# Substitutions in a nanobody against a putative pre-16S rRNA nuclease

The target is the putative pre-16S rRNA nuclease of Thermoanaerobacter pseudethanolicus.

Target sequence: MRIMGLDVGDKTIGVAISDLSGTIAQGLTTIKRSSNKKDFERIKQIINEYEVGMIIVGLPKNMNGTLGPQGQKVMRFVEHLKEAFSIPIILWDERLTTVEAQRVLIEKADISRAKRKEVIDKLAAVLILQNYLDSQKNK

Starting nanobody, numbered sequentially and not by an antibody scheme: QLQLVESGGGLVQAGGSLRLSCTASGSTNLMGWFRQGPGKEREFVAVITVSGGITFYVDSVKGRFTISRDNAKNTLYLQMNSLKSEDTAVYYCAAVASVGGEYYAYWGKGTRVTVSS

This is the structural model for those sequences.
Amino acid sequence: MRIMGLDVGDKTIGVAISDLSGTIAQGLTTIKRSSNKKDFERIKQIINEYEVGMIIVGLPKNMNGTLGPQGQKVMRFVEHLKEAFSIPIILWDERLTTVEAQRVLIEKADISRAKRKEVIDKLAAVLILQNYLDSQKNK
Amino acid sequence: QLQLVESGGGLVQAGGSLRLSCTASGSTNLMGWFRQGPGKEREFVAVITVSGGITFYVDSVKGRFTISRDNAKNTLYLQMNSLKSEDTAVYYCAAVASVGGEYYAYWGKGTRVTVSS
Repeated sequence: MRIMGLDVGDKTIGVAISDLSGTIAQGLTTIKRSSNKKDFERIKQIINEYEVGMIIVGLPKNMNGTLGPQGQKVMRFVEHLKEAFSIPIILWDERLTTVEAQRVLIEKADISRAKRKEVIDKLAAVLILQNYLDSQKNK
Repeated sequence: QLQLVESGGGLVQAGGSLRLSCTASGSTNLMGWFRQGPGKEREFVAVITVSGGITFYVDSVKGRFTISRDNAKNTLYLQMNSLKSEDTAVYYCAAVASVGGEYYAYWGKGTRVTVSS
């Protein structure tokens, strides 16, 4: 089975997928959000096409460990995701990844907002998923 | 302040190859390359994680460019093969470092690459 990684934003969801051995994360796509129903239909298509058995969702936290507004939005998204799908869904603390480092780099790069968003979302999903996969290798 | 110094830019004929280097004055987290062609916006080219385990490229350079790093030398590389005239740009090295628990982005001054047809 494969593992899917998600970076959930207000307007987009970055998607990464693992290889069959659960070792390497690869960027797959960016979902442009419209409605929960349509967003989840797209996620369902990916789950079925790639035989996804687990979803890892990045959880943004303040550096002091508290949830900010974006973290709260992600928690609500995950509540709905768990209602729609029976496979395991795991929240992964983004402070354990380099997601914030890449956001700082790309946001300061003086490139268009649209191009920043395309790179940030997909790369964030890869970083989240790869950090999770790496943590499983050291068992 | 972290300093980044690029080298390796120059004039090359289309189809040729060039290797860019960027030396950082200290330890870094993510490192990457950006470029700005004549009359164009700056654009993302590639990024590599500190471990080197994750690379990510803009679609237009996939299969032609390879990003790598040598952490012992604090040096980032970009191997550019099968160069095209549209690759003509100033290439900027970029890096992230943690200072006091916060991430900061740092930029080199750029190195010019000109691809002649």

All structures and effects described here come from computation, and none from experiment.

## Round 1

The starting design is our first reference, the best design so far. Its F56 rests against the target's V119, K122 and L123. Is the predicted effect of F to L at position 56 on affinity positive, negative, or null?

Result: Negative, so the reference stays as it is.

The variant cannot be placed on the target with confidence. Leucine is still hydrophobic, which suggests that this site also needs the size or flat shape of the ring.

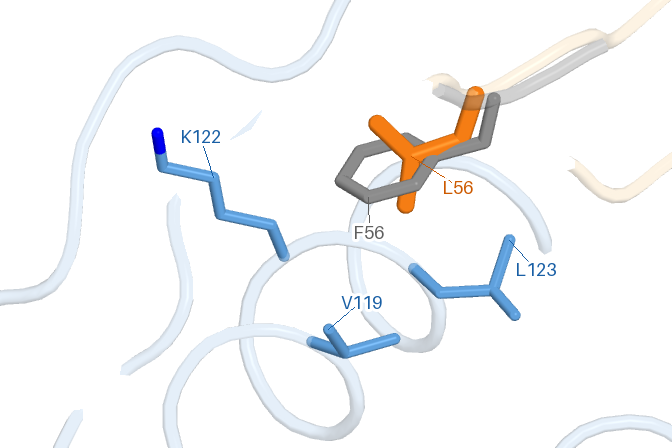
F to L at binder position 56, with the old side chain in gray, the new one in orange, and target residues V119, K122 and L123 in blue. In every panel, a dashed line is a polar contact in that particular model; the discussion ignores those that don't recur across predictions.

## Round 2

The binder's V96 sits against the target's A101 and L105. How does V to H at position 96 fare in the predictions, compared with the reference?

Result: It fares worse, and V96 stays.

No reliable bound arrangement emerges. Histidine is larger and more polar than valine, and probably suits this nonpolar patch of helix poorly.

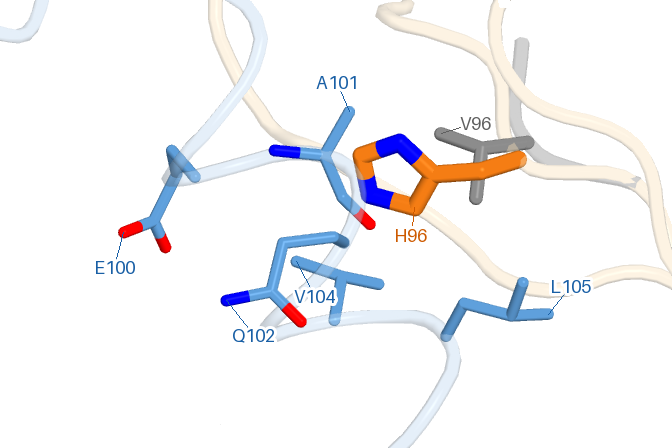
V to H at binder position 96, laid onto the earlier design's pose, with target residues E100, A101, Q102, V104 and L105.

## Round 3

F to Y at position 56 adds a hydroxyl to the binder ring that meets the target's V119, K122 and L123. Is predicted binding up, down, or flat?

Result: Down. The reference keeps F56.

The binder's placement becomes uncertain. Since the ring is preserved, the hydroxyl is the likely problem, through either its bulk or its polarity.

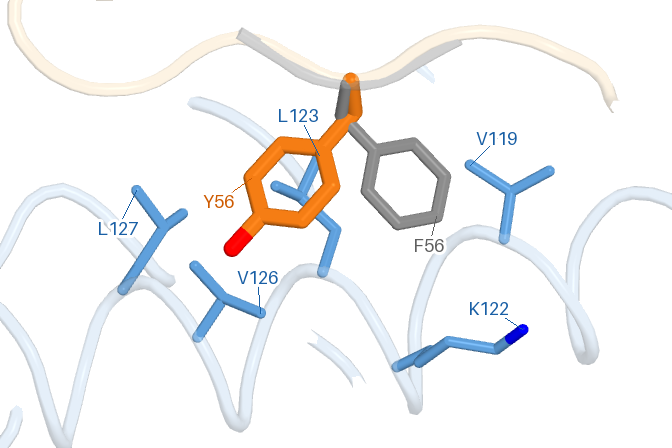
F to Y at binder position 56, laid onto the earlier design's pose, with target residues V119, K122, L123, V126 and L127.

## Round 4

F to I at position 56 puts a branched side chain where the binder's ring touches the target's V119, K122 and L123. Is the computed effect on affinity positive, negative, or null?

Result: Negative, and the substitution is dropped.

There is no dependable structure to read contacts from. As with leucine, a smaller aliphatic group probably cannot cover the surface that phenylalanine does.

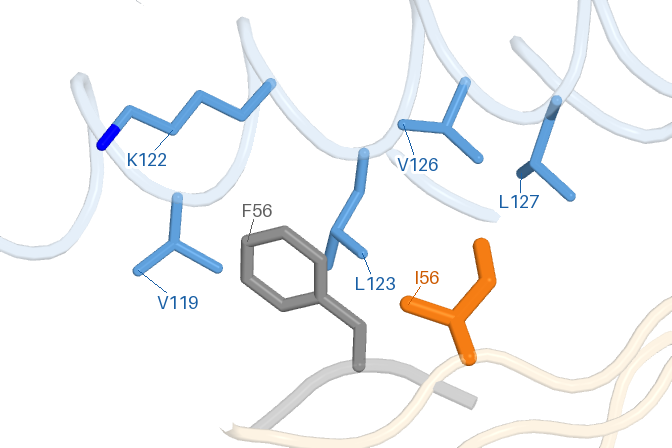
F to I at binder position 56, with target residues V119, K122, L123, V126 and L127.

## Round 5

V to M at position 96 lengthens the binder side chain that contacts the target's A101 and L105. How is this variant expected to fare beside the reference?

Result: It fares worse, so valine remains.

The complex is not confidently modelled. Methionine is nonpolar and histidine polar, but both are larger than valine, so limited room is a plausible common cause.

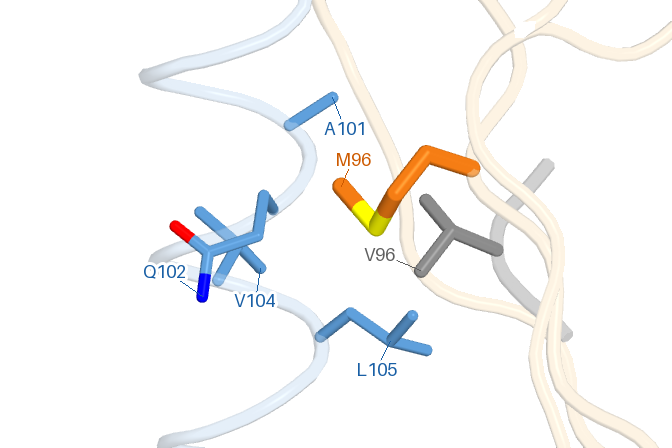
V to M at binder position 96, with target residues A101, Q102, V104 and L105.

## Round 6

The binder's S98 has no consistent contact with the target. Up, down, or flat: predicted binding after S to R at position 98?

Result: Up. The variant with R98 becomes the reference.

The arginine just grazes M63 in a target loop. Its length may let it reach surface that serine cannot, but so faint a contact does not really explain the gain.

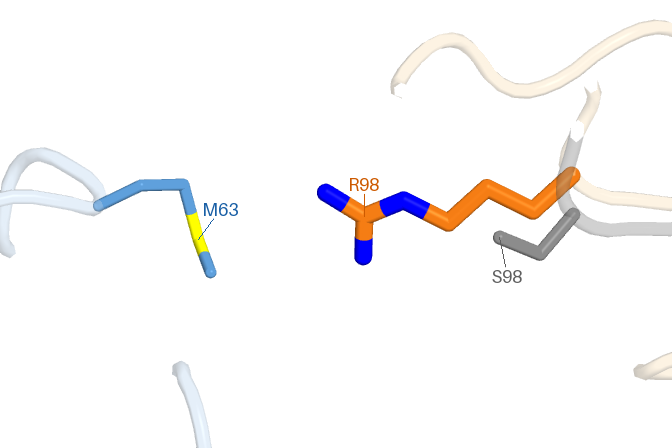
S to R at binder position 98, with target residue M63.

## Round 7

The binder's I54 leans on the target's L127 and Q130. Is the modelled effect of I to D at position 54 on affinity positive, negative, or null?

Result: Strongly negative. The reference is unchanged.

No trustworthy binding geometry is found. Aspartate would bring a charge against the target's L127, probably giving up hydrophobic contact while paying to shed its surrounding water.

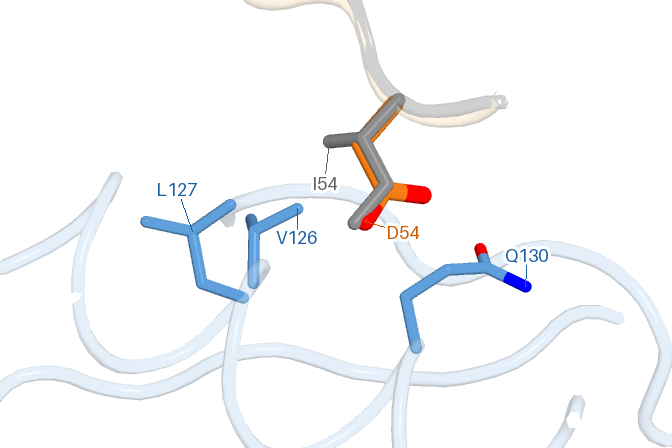
I to D at binder position 54, laid onto the earlier design's pose, with target residues V126, L127 and Q130.

## Round 8

The binder's Y103 lies along the target's E100, A101 and V104. How does Y to L at position 103 fare in the predictions, relative to the reference?

Result: It fares worse, and Y103 is retained.

The variant's position on the target is unclear. A broad aromatic side chain may cover this stretch of helix in a way that leucine cannot.

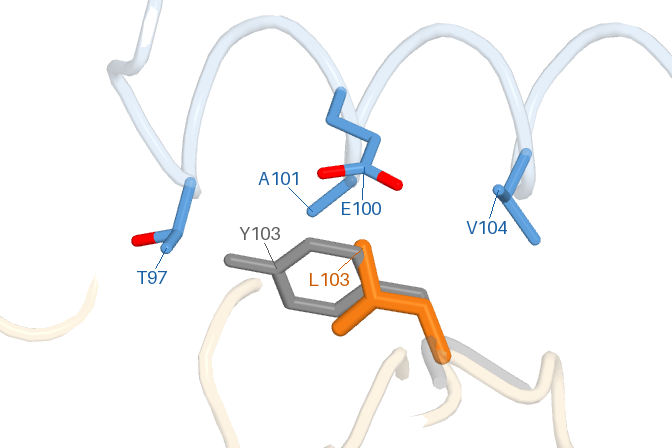
Y to L at binder position 103, with target residues T97, E100, A101 and V104.

## Round 9

Y to F at position 103 removes only the hydroxyl from the binder ring that touches the target's E100, A101 and V104. Is computed binding up, down, or flat?

Result: Down, so tyrosine stays.

Phenylalanine touches the same target residues, while elsewhere the binder's F56 loses contact with the target's V126. The hydroxyl seems to matter, although no hydrogen bond to the target is seen that would explain why.

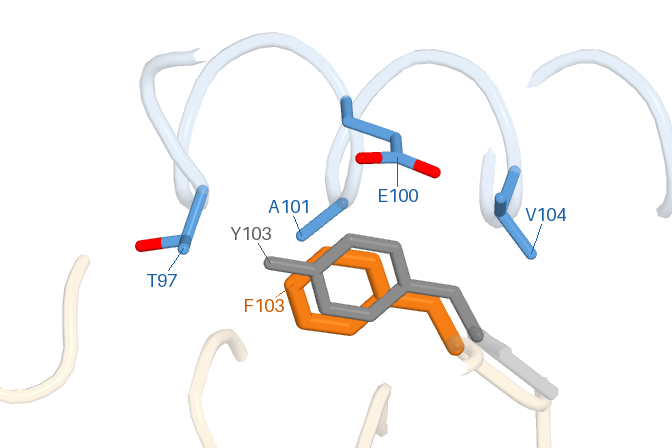
Y to F at binder position 103, with target residues T97, E100, A101 and V104.

## Round 10

I to V at position 54 trims a carbon from the binder side chain beside the target's L127 and Q130. Is the predicted effect on affinity positive, negative, or null?

Result: Positive. V54 joins R98 in the reference.

Valine keeps the contacts with the target's L127 and Q130. Unlike aspartate it is nonpolar, and it may fit more comfortably than isoleucine, though the contacts alone do not show this.

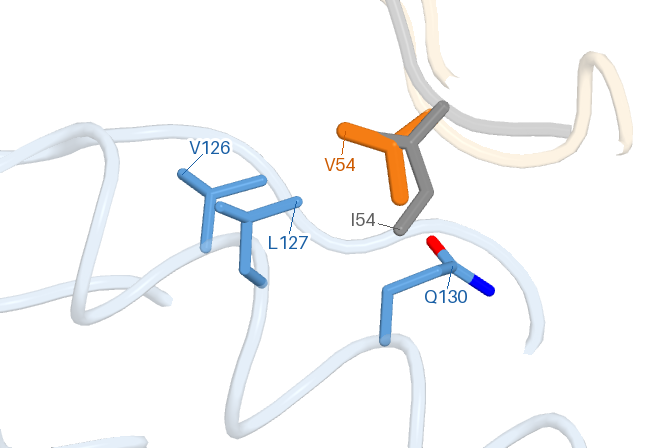
I to V at binder position 54, with target residues V126, L127 and Q130.

## Round 11

With V54 in place, the binder's Y103 still covers the target's E100, A101 and V104. How is Y to L at position 103 expected to fare compared with this reference?

Result: It fares worse and is not carried forward.

This time leucine is seen against the same target residues, and the binder's R98 gains a salt bridge to the target's E100. That charge pair apparently does not make up for the missing tyrosine.

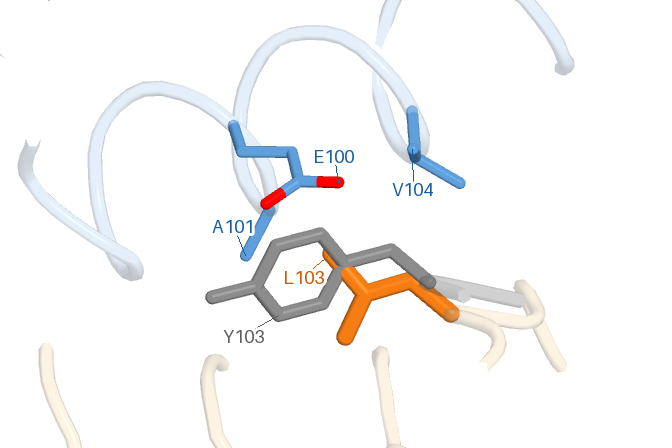
Y to L at binder position 103, with target residues E100, A101 and V104.

## Round 12

In the current reference, F56 contacts the target's K122, L123 and V126. Up, down, or flat: modelled binding after F to H at position 56?

Result: Far down. F56 is kept.

The binder finds no convincing placement. Histidine has a flat ring too, but a smaller and more polar one, which likely matches this largely hydrophobic surface badly.

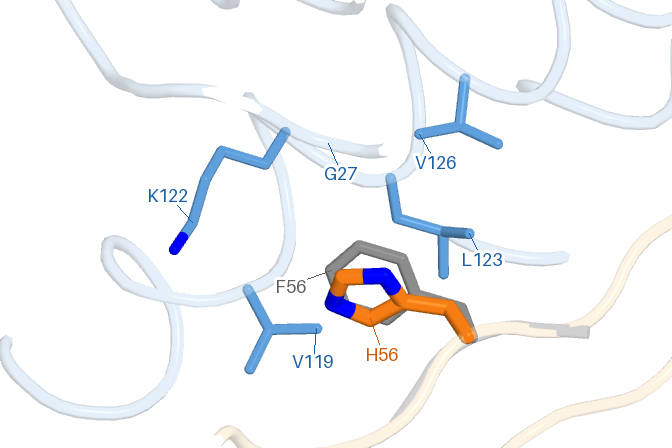
F to H at binder position 56, laid onto the earlier design's pose, with target residues G27, V119, K122, L123 and V126.

## Round 13

F to Y at position 56 now comes in a binder carrying V54 and R98, where the ring meets the target's K122, L123 and V126. Is the expected effect on affinity positive, negative, or null?

Result: Negative, leaving the reference as it was.

Tyrosine stays against the target's K122 and L123 but loses V126. The ring may have to shift to accommodate its hydroxyl.

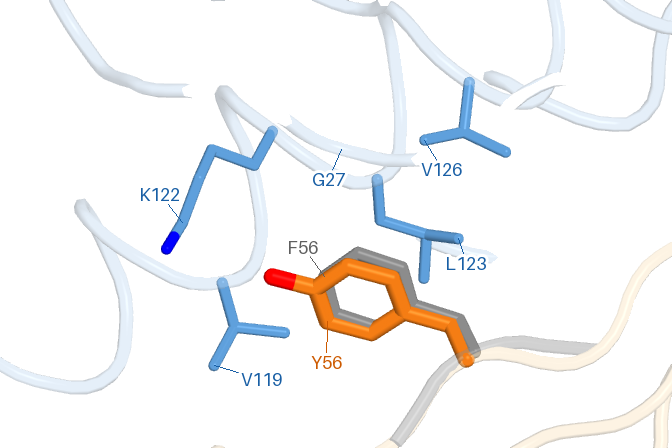
F to Y at binder position 56, with target residues G27, V119, K122, L123 and V126.

## Round 14

The binder's G52 has no side chain and makes no lasting contact with the target. How does G to N at position 52 fare in the predictions, compared with the reference?

Result: It fares better. The reference now carries N52, V54 and R98.

Asparagine forms a hydrogen bond with the target's D134. An amide is a good donor for a carboxylate, and adding this bond where there is no contact to lose probably accounts for the gain.

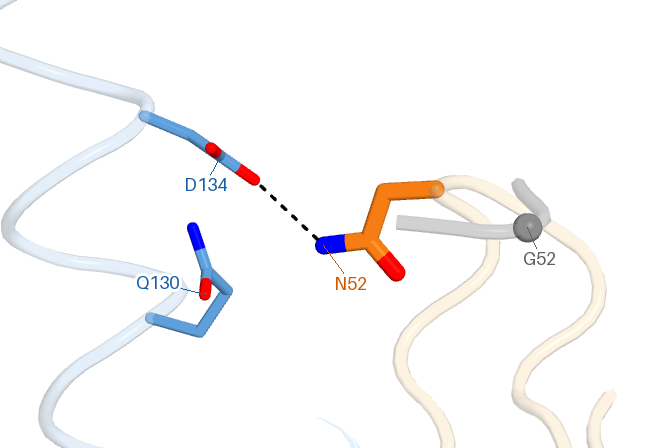
G to N at binder position 52, with target residues Q130 and D134.

## Round 15

With N52 present, the binder's F56 spans the target's V119, K122, L123 and V126. After F to Y at position 56 in this setting, is predicted binding up, down, or flat?

Result: Down, and phenylalanine stays again.

Tyrosine keeps the target's K122, L123 and V126 but loses V119. It has now fallen short in three backgrounds, which suggests that the site itself disfavors the hydroxyl.

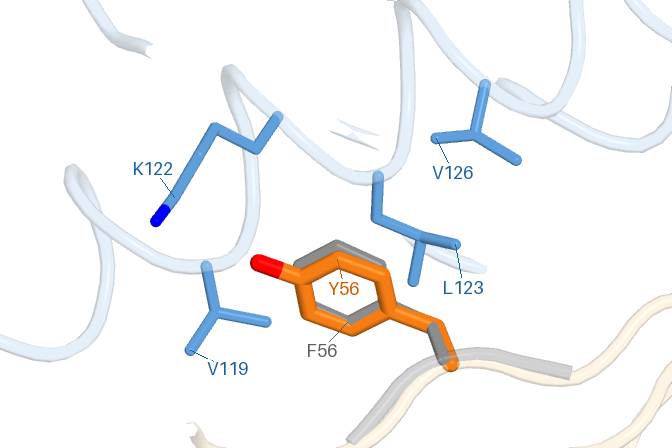
F to Y at binder position 56, with target residues V119, K122, L123 and V126.

## Round 16

The binder's T49 only brushes the target's T98 and L127. Is the computed effect of T to Q at position 49 on affinity positive, negative, or null?

Result: Strongly negative, so T49 remains.

Glutamine presses against the target's T98 and hydrogen bonds to it, and the binder's D59 gains a salt bridge to the target's K122. However, the binder's F34, V54 and F56 lose their contacts with the target's I111, L127 and V119, respectively. The longer side chain may nudge the binder out of position, trading hydrophobic packing for less valuable polar contacts.

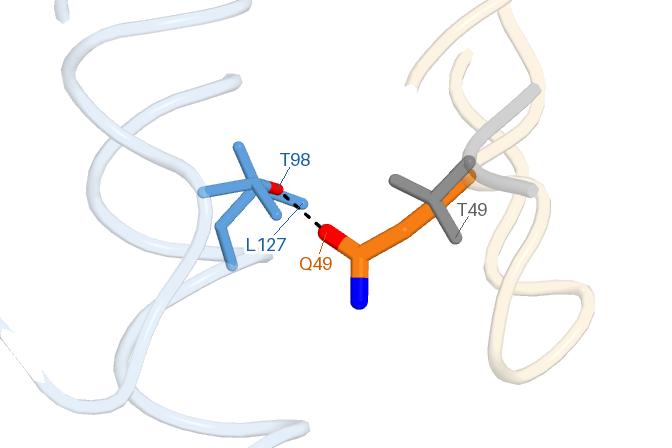
T to Q at binder position 49, with target residues T98 and L127.

## Round 17

The binder's L30 nestles against the target's A101, Q102 and L105. How is L to T at position 30 predicted to fare beside the reference?

Result: It fares far worse, and L30 is kept.

Threonine touches the same residues and adds a hydrogen bond to the target's Q102, while the binder's V96 gains contact with the target's V104. But the binder's F56 parts from the target's V119, and the binder's W107 from the target's L105. Leucine's nonpolar bulk probably supports the surrounding packing better than a small polar group can.

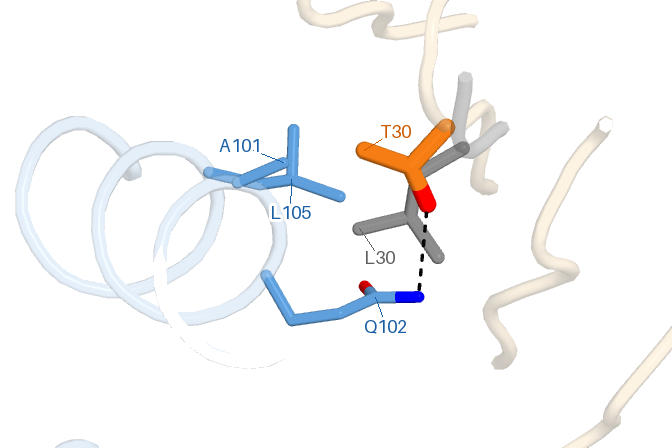
L to T at binder position 30, with target residues A101, Q102 and L105.

## The final design and what the target wants

The best design overall combines S to R at position 98, I to V at position 54 and G to N at position 52. It is predicted to bind far better than the start, and its interface is modelled with confidence.

Final sequence: QLQLVESGGGLVQAGGSLRLSCTASGSTNLMGWFRQGPGKEREFVAVITVSNGVTFYVDSVKGRFTISRDNAKNTLYLQMNSLKSEDTAVYYCAAVARVGGEYYAYWGKGTRVTVSS

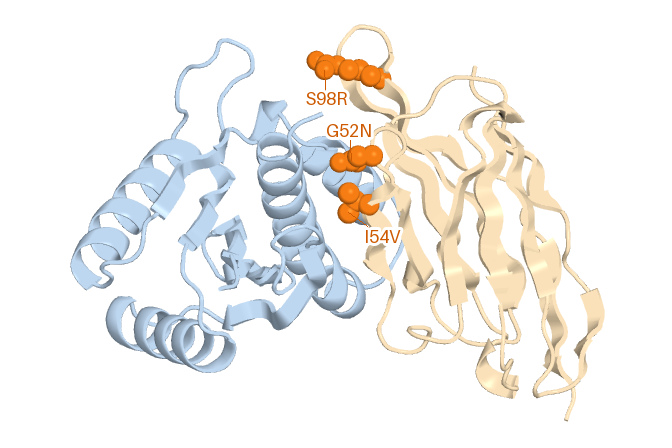
The whole final complex, with the target in pale blue, the binder in pale orange, and the side chains that differ from the start (N52, V54 and R98) as orange spheres.

The predictions favor a largely hydrophobic binder face laid across the target's helices. The binder's L30, V96 and Y103 cover the target region around A101, V104 and L105, while the binder's V47, V54 and F56 cover the stretch from V119 to Q130. The binder's F34, F44 and W107 add aromatic contacts around the target's L105, I106 and A109, although no round tests them.

On the binder, the predictions favor phenylalanine at position 56 over leucine, isoleucine, tyrosine and especially histidine, and tyrosine at 103 over phenylalanine or leucine. They prefer leucine at 30, compact valines at 54 and 96, and the short threonine at 49. Polar substitutions help at positions that start without a steady contact: asparagine at 52, which reaches the target's D134, and arginine at 98, for less clear reasons.

The predictions disfavor charge or polarity at binder positions 30, 54 and 56, and extra bulk at 49 and 96. They also weigh against a new hydrogen bond or salt bridge that comes at the cost of existing hydrophobic packing.